# Designing a minibinder against a bacterial response regulator

The target is a response regulator from the Terrabacteria group, or possibly one domain of it.

Target sequence: MKSYKILVADDETSIRTMLEMILSADGHEVISVSDGRETLEYLKNNTPDAILLDVRMPDISGLEICSRVKRVSRLKNVPVILLTAMDDQQTQREAKLARADGIIYKPLSGKNLRTRVRSIIEGTAQGFEPEP

Starting binder sequence: DLNRPYPIGDPAFRRRVFRRLVRVFRKAGFAVTEEQIRRAARRFYRRNGSAPLMTEEQVFLLVMRPIVLTN

Modelled complex:
């Protein structure tokens, strides 16, 4: 299976640790950062194969970061996957408007996360749930 | 202190690690039960015995890893 370089942004240390464990077990190289500023700082000089962003971060939301990433020529084709809590249809609509490539809902599952992340990166599955 | 080693057989140490695991999995919303966490911790301690000196962070991560990878 192909390995990807994945940037992971989440302000919760325990969630970052879990995401690192899960994605590294699938063979990926994981770069983790703790807020929006660190995310943007990494992206100044680096192009990962994918970006996994928590929507809620204290300084800059994942939605805003996704919008900025998609406006930069070097980065606009990098898959951006948003992490969010369940039951927010407005967040799914906003993610599509920000041109995110997919959304993953908390609660997290290690098996589901690995499968969803790979499928979205490789373009073999929908990144969003169908609207009712 | 997360960086101070303790004998892993120490009951207070084990309780601190267990309470932290439960708190973290609940905060992350991970789909595991408290009993699954308890079984993973018991398995770790059975395999490693009571004498080794380890930090809370080391034991926390070593117990957490199999839980997140199998669920």
């Amino acid at each position: 299976m192909k390995s990807y370089k994945i940037l992971v942004a989440d302000d919760e240390t325990s969630i970052r640790t879990m995401l690192e464990m899960i994605l590294s077990a699938d063979g990926h190289e994981v770069i983790s950062v703790s807020d929006g500023r660190e995310t943007l700082e990494y992206l100044k000089n680096n192009t990962p194969d994918a970006i996994l962003l928590d929507v809620r971060m204290p300084d800059i939301s994942g939605l805003e970061i996704c919008s900025r990433v998609k406006r930069v020529s070097r980065l606009k084709n990098v898959p951006v996957i948003l992490l969010t809590a369940m039951d927010d249809q407005q967040t799914q609509r906003e993610a599509k408007l920000a041109r995110a490539d997919g959304i993953i809902y908390k609660p997290l599952s290690g098996k589901n996360l690995r499968t969803r992340v790979r499928s979205i990166i490789e373009g073999t599955a929908q990144g969003f749930e169908p609207e009712p | 202190d997360l960086n101070r080693p303790y004998p892993i057989g120490d009951p207070a140490f084990r309780r601190r690690v267990f309470r932290r695991l439960v708190r973290v999995f609940r905060k992350a919303g991970f789909a595991v039960t408290e009993e699954q966490i308890r079984r993973a911790a018991r398995r770790f301690y059975r395999r490693n015995g009571s004498a080794p000196l380890m930090t809370e962070e080391q034991v926390f991560l070593l117990v957490m890893r199999p839980i997140v990878l199998t669920n």

All structures here are modeled, and the effects on binding are estimates that no experiment has tested.

1. The first variant makes two mutations in the binder, F25I and L69F. F25, in helix 1, rests against the target's M18, while L69, in helix 3, touches the target's A25 and makes a backbone hydrogen bond to its R114. Where these mutations are made, predicted affinity falls sharply, so the starting design stays. The model cannot place this variant reliably on the target. Both swaps keep the side chain hydrophobic, which suggests that shape matters at one or both positions.

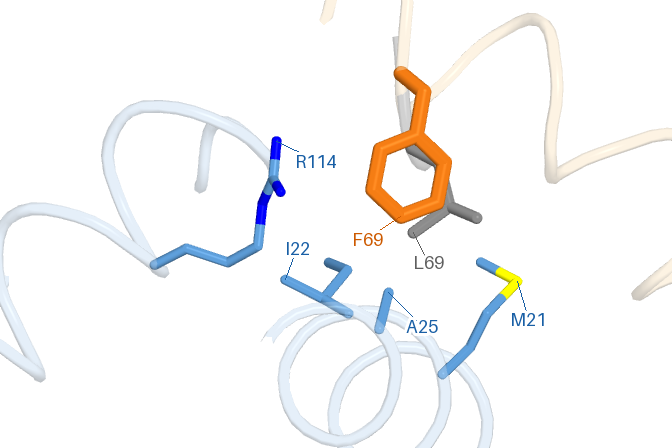
The binder's L69F mutation, with the old side chain in gray, the new one in orange, and target residues M21, I22, A25 and R114 in blue. These views use one predicted model apiece and draw its polar contacts as dashes; some don't hold up in repeat predictions, and the text doesn't count them.

2. Next come K27R and N71T. The binder's K27, in helix 1, lies against the target's E12 and forms a salt bridge with it, and N71, the binder's last residue, makes a backbone hydrogen bond to the target's S109. So here's the deal with this variant: it is predicted to bind about the same, and it is not kept. Arginine preserves the salt bridge and threonine the hydrogen bond, though the binder's A28 loses contact with the target's I15. Little changes, probably because the positive charge survives and a backbone bond needs no particular side chain.

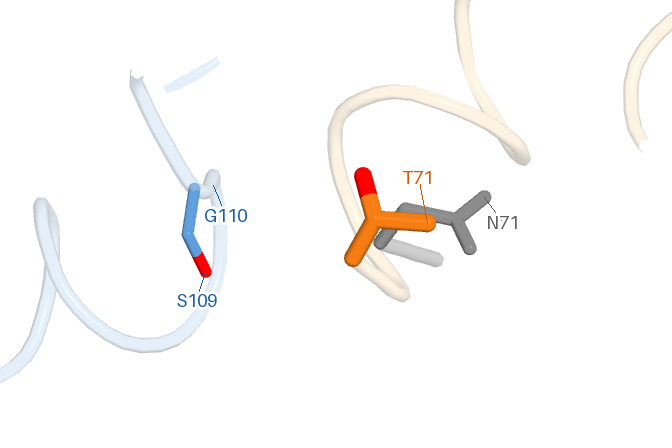
The binder's N71T mutation beside target residues S109 and G110.

3. R65Y and L69H both put rings into the binder's helix 3, where R65 leans on the target's M21 and L69 meets the target's A25 and R114. Judged against the best design so far, this variant's predicted hold is far looser, and both mutations are dropped. No trustworthy arrangement of the complex emerges. Stiff rings may fit this surface less well than the more pliable arginine and leucine, but either mutation could be responsible.

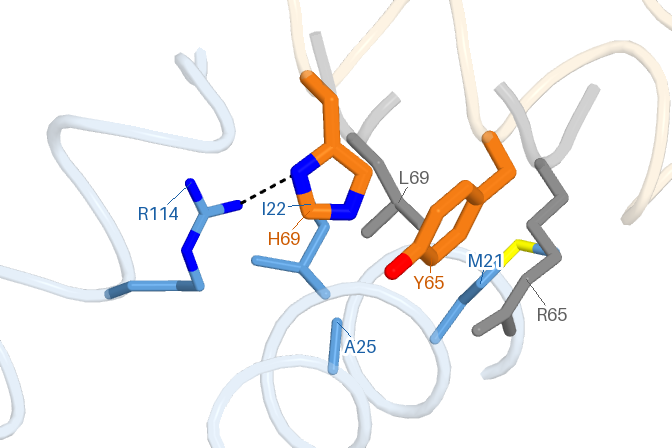
The binder's L69H and R65Y mutations with target residues M21, I22, A25 and R114.

4. K27A removes the binder's charged partner for the target's E12, and L69Y puts a tyrosine where leucine touches the target's A25. With the pair tried, binding drops, per the model, and the starting design stands. The variant's position on the target is too uncertain to read contacts from. Alanine cannot form a salt bridge and tyrosine needs more room than leucine, so both are plausible costs.

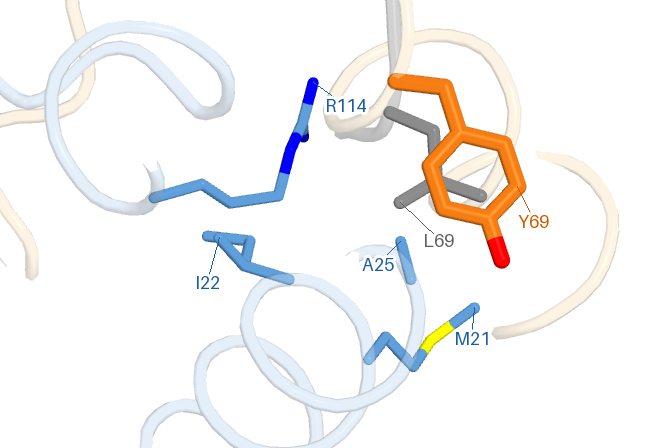
The binder's L69Y mutation near target residues M21, I22, A25 and R114.

5. This variant combines F30G with M64L. F30, in the binder's loop after helix 1, nestles against the target's I22, L108 and S109, and M64, in helix 3, lies across the target's T17, M18 and M21. Introduced into this binder, the pair is a major setback for predicted binding and is discarded. The model finds no convincing way to dock it. Glycine removes a large hydrophobic ring and makes the loop floppier, which could explain the loss, though the branched leucine may contribute too.

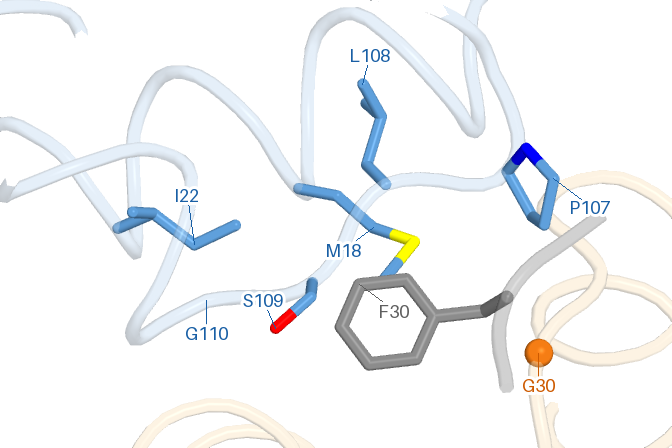
The binder's F30G mutation among target residues M18, I22, P107, L108, S109 and G110.

6. Now F30Y is paired with N71T. The first adds a hydroxyl to the binder ring that touches the target's I22, L108 and S109, and the second changes the residue whose backbone bonds to that same S109. Under these mutations, predicted affinity moves upward, making this the best design so far. Y30 contacts the target's M18, L108, S109 and G110 and hydrogen bonds to the G110 backbone. It leaves the target's I22, and the binder's M64 leaves the target's T17, while T71 keeps the backbone bond. Tyrosine's new hydrogen bond is a plausible source of the gain, although neither mutation is tested alone.

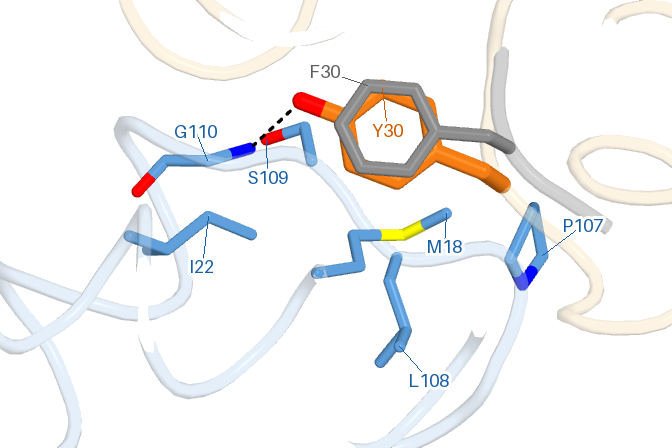
The binder's F30Y mutation among target residues M18, I22, P107, L108, S109 and G110.

7. Y30F removes the hydroxyl from the binder residue bonded to the target's G110, and L69Q puts a polar amide where leucine touches the target's A25. Where both are made, computed affinity slides a long way, so Y30 and L69 stay. F30 regains the target's I22 but loses G110. Q69 touches the target's M21 and A25, hydrogen bonds to the M21 backbone, and bonds through its own backbone to the target's R114. The lost G110 bond probably hurts, and glutamine's new contacts may not repay the cost of pulling its amide out of water.

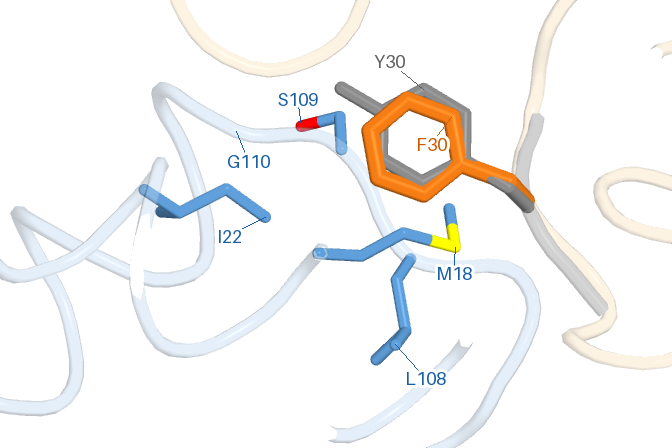
The binder's Y30F mutation with target residues M18, I22, L108, S109 and G110.

8. A28Q and A31I enlarge two of the binder's alanines. A28, in helix 1, sits against the target's I15 and M18, while A31, in the loop, touches the target's P107 and shares a backbone-to-backbone hydrogen bond with its L108. Here's the deal with this pair: it is expected to bind much worse, and it is left behind. The model gives no dependable picture of the complex. One or both alanines probably sit too close to the target to allow a bigger side chain.

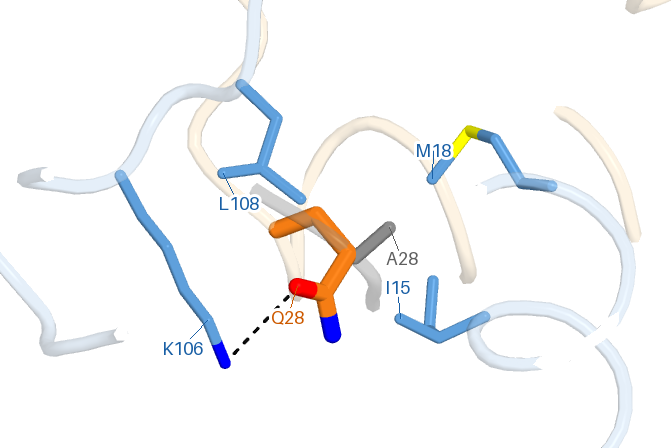
The binder's A28Q mutation facing target residues I15, M18, K106 and L108.

9. G29Q gives a side chain to a glycine in the binder's loop, whose backbone hydrogen bonds to the backbone of the target's L108. Judged against the best design so far, the G29Q variant's modeled hold is firmer, and the mutation is carried forward. Q29 keeps the backbone bond and also rests against the target's K106. As the only mutation, it earns the credit. The likely reason is the added contact, perhaps helped by a loop that is less flexible without glycine.

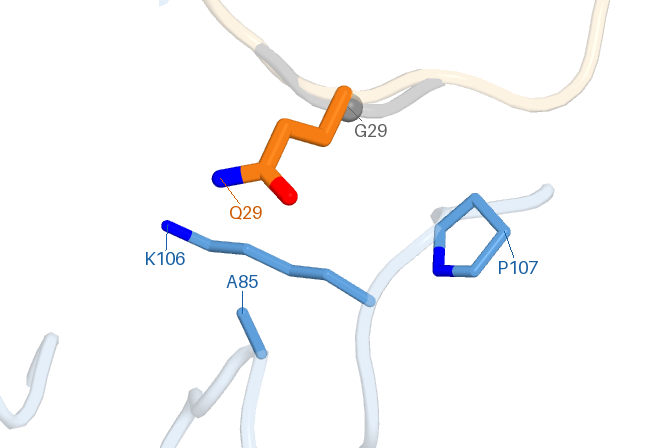
The binder's G29Q mutation beside target residues A85, K106 and P107.

10. The next pair is V24A and T70N. The binder's V24, in helix 1, contacts the target's S14, and T70, at the end of helix 3, only grazes the target's K111. With these tried, binding rises, per the model, and both join the best design so far. A24 just brushes the target's S14 and M18, N70 remains at the fringe of K111, and the binder's A28 gains contact with S14. A smaller residue at 24 may let helix 1 settle more snugly, but the two mutations' effects cannot be separated.

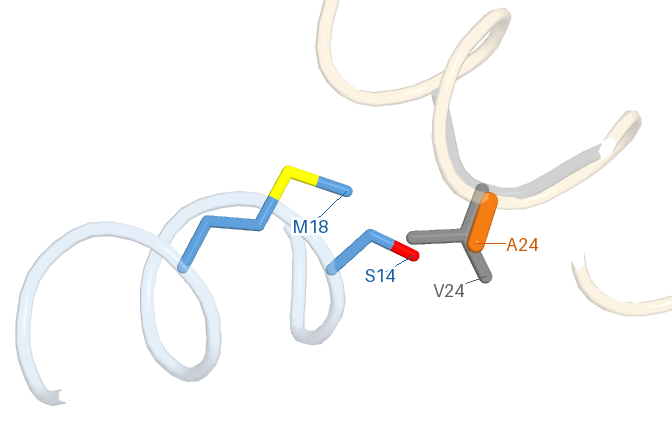
The binder's V24A mutation next to target residues S14 and M18.

11. A28V adds two methyl groups to the binder alanine that now touches the target's S14, I15 and M18. Introduced on its own, it is a large setback for predicted binding, so alanine stays. Valine reaches the same target residues, but the binder's Y30 no longer lies snugly against the target's M18 and G110. The extra bulk seems to disturb the neighboring loop, and valine is also less comfortable in a helix than alanine.

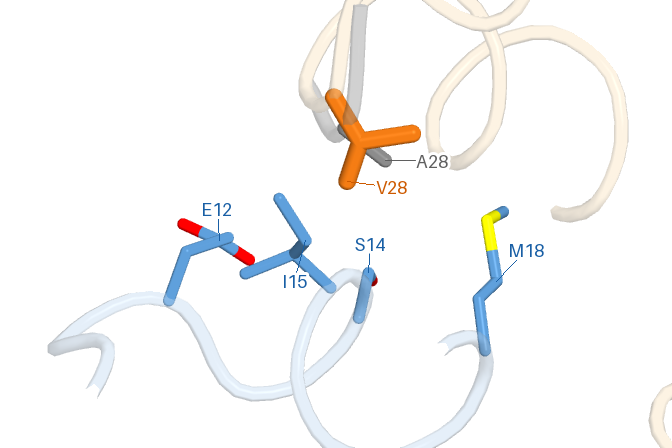
The binder's A28V mutation with target residues E12, S14, I15 and M18.

12. A28L replaces the same alanine, facing the target's S14, I15 and M18, with a longer side chain that branches farther from the backbone. Under A28L, computed affinity moves steeply downward, and the mutation is dropped. The binder shifts, with L28 touching I15 and M18 but not S14. Its Q29 takes over from A31 against the target's P107, and its L69 loses the target's A25 and R114. Leucine suits helices well, so crowding is the likelier explanation for both this result and valine's.

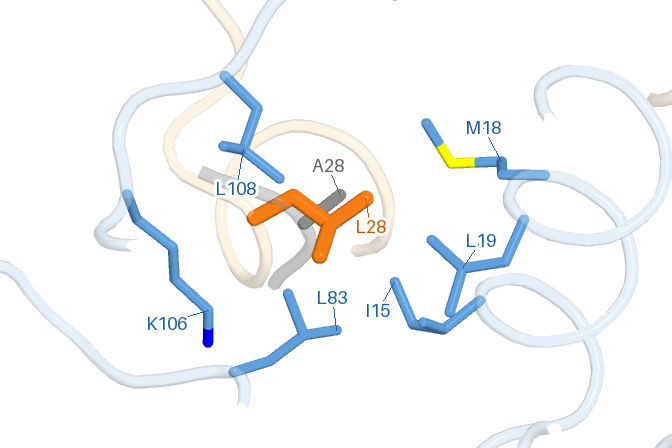
The binder's A28L mutation, with the old binder laid onto the new pose, among target residues I15, M18, L19, L83, K106 and L108.

13. Q29M and Y30E change neighbors in the binder's loop. Q29 touches the target's K106 and bonds to its L108 backbone, while Y30 contacts the target's M18, L108, S109 and G110. Where these two are made, predicted affinity declines, and neither is kept. The loop slides along by about one residue: M29 takes tyrosine's place against M18, L108 and S109, E30 meets the target's P107, and the binder's A28 now bonds to the L108 backbone. The binder's A31 loses its contacts. This suggests that the site tyrosine leaves prefers a hydrophobic occupant to a charged one.

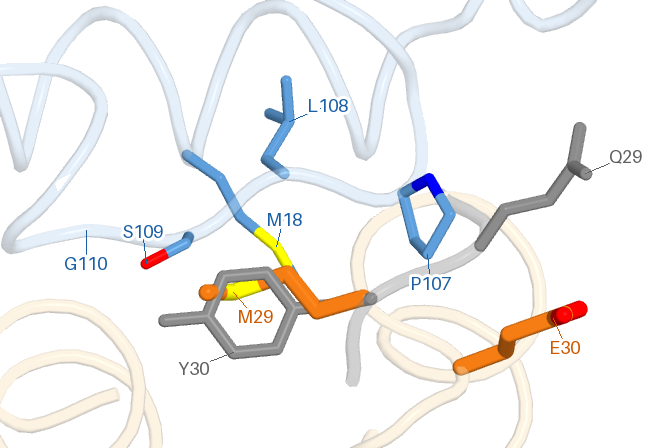
The binder's Q29M and Y30E mutations, with the old binder laid onto the new pose, near target residues M18, P107, L108, S109 and G110.

14. F25L removes the binder ring that rests on the target's M18, and L69K puts a positive charge at the position that meets the target's A25 and R114. Judged against the best design so far, this variant's predicted hold is much looser, and it is set aside. L25 hardly reaches M18, and K69 keeps the backbone bond to R114 but loses A25. Contacts shuffle elsewhere too, with gains at the target's I22 and R114 and losses at its E12, I15 and M21. Poorer hydrophobic packing is a likely cause, and lysine may also be repelled by R114.

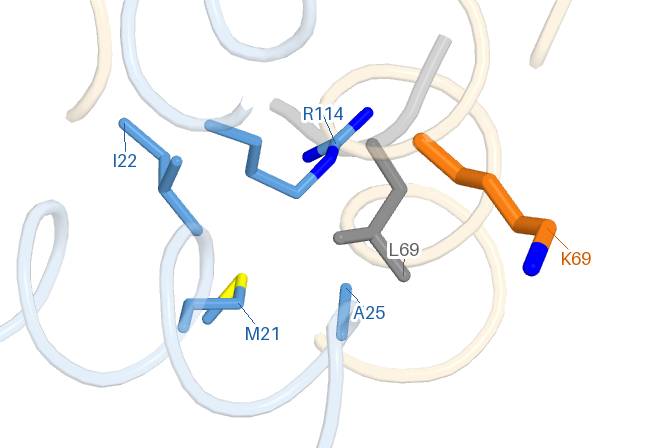
The binder's L69K mutation near target residues M21, I22, A25 and R114.

15. A28G and Y30F each trim a small group from the binder: the methyl facing the target's S14, I15 and M18, and the hydroxyl of the tyrosine bonded to its G110. The deal with this variant is that it is predicted to bind far worse, so it is not adopted. G28 only skims the target, and F30 touches the target's M18, I22, L108 and S109 without the G110 bond. Both losses may count, since glycine probably leaves a gap and tends to destabilize helices.

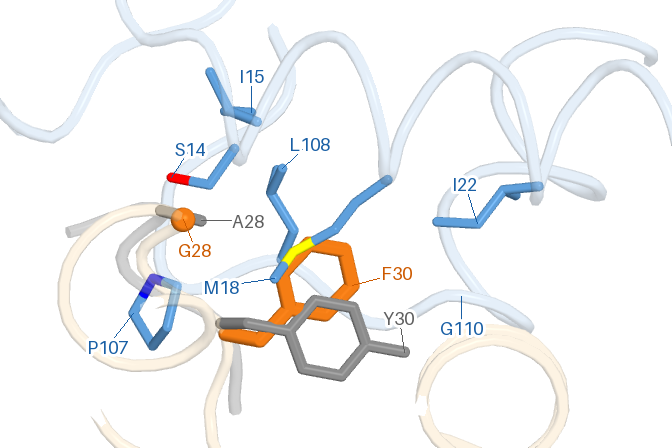
The binder's Y30F and A28G mutations with target residues S14, I15, M18, I22, P107, L108 and G110.

16. F25V shrinks the binder side chain lying on the target's M18, and N70L makes a residue at the edge of the target's K111 hydrophobic. With the two tried together, binding drops heavily, per the model, and the best design so far is unchanged. The modeled complex is too uncertain for contacts to explain why. Valine may be too short to cover M18, in keeping with the isoleucine and leucine variants, though each of these also carries a second mutation.

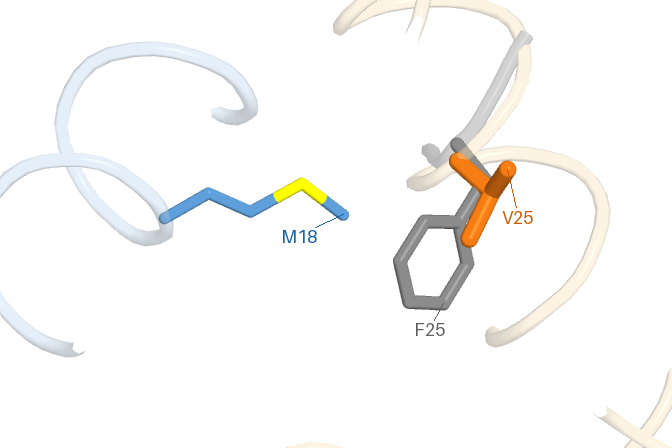
The binder's F25V mutation beside target residue M18.

The best design overall is variant 10, which carries V24A, G29Q, F30Y, T70N and N71T. It is predicted to bind far better than the starting design, and its interface is modeled with confidence.

Final binder sequence: DLNRPYPIGDPAFRRRVFRRLVRAFRKAQYAVTEEQIRRAARRFYRRNGSAPLMTEEQVFLLVMRPIVLNT

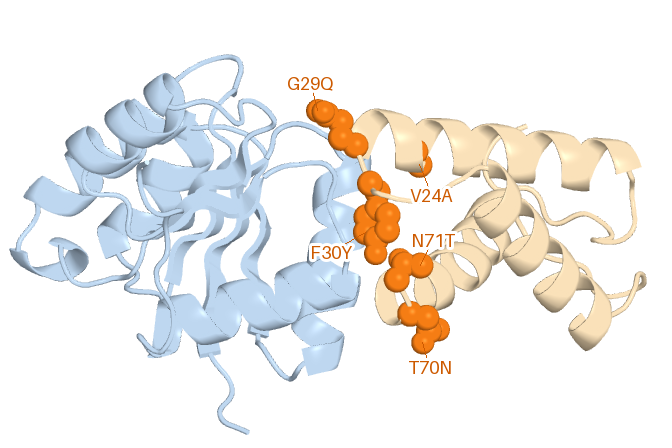
The whole final complex, with the target in pale blue, the binder in pale orange, and the side chains that differ from the start as orange spheres.

So what does this target want from a binder? The predictions favor hydrophobic cover for the target helix bearing M18, M21, I22 and A25. The binder supplies it with F25 and A28 from helix 1, and with L61, M64, V68, L69 and probably the hydrocarbon stem of R65 from helix 3. The clearest preference is for alanine at binder position 28, where valine or leucine alone is very costly. Phenylalanine at 25 and leucine at 69 also look worth keeping, since every variant replacing either fares worse, though always with another mutation present.

The predictions also favor a binder loop that follows the target from K106 to G110. Glutamine at binder position 29 reaches the target's K106, and the backbones of Q29 and A31 pair with the target's L108. Tyrosine at 30 offers both a ring for packing and a hydroxyl suited to the target's G110 backbone.

The edges appear more forgiving. Lysine or arginine at binder position 27 can meet the target's E12, asparagine or threonine at 71 keeps the backbone bond to its S109, and alanine at 24 does well alongside asparagine at 70. The modeled results argue against extra bulk or glycine at 28, glycine or a negative charge at 30, smaller aliphatic side chains at 25, and aromatic, polar or charged replacements at 69.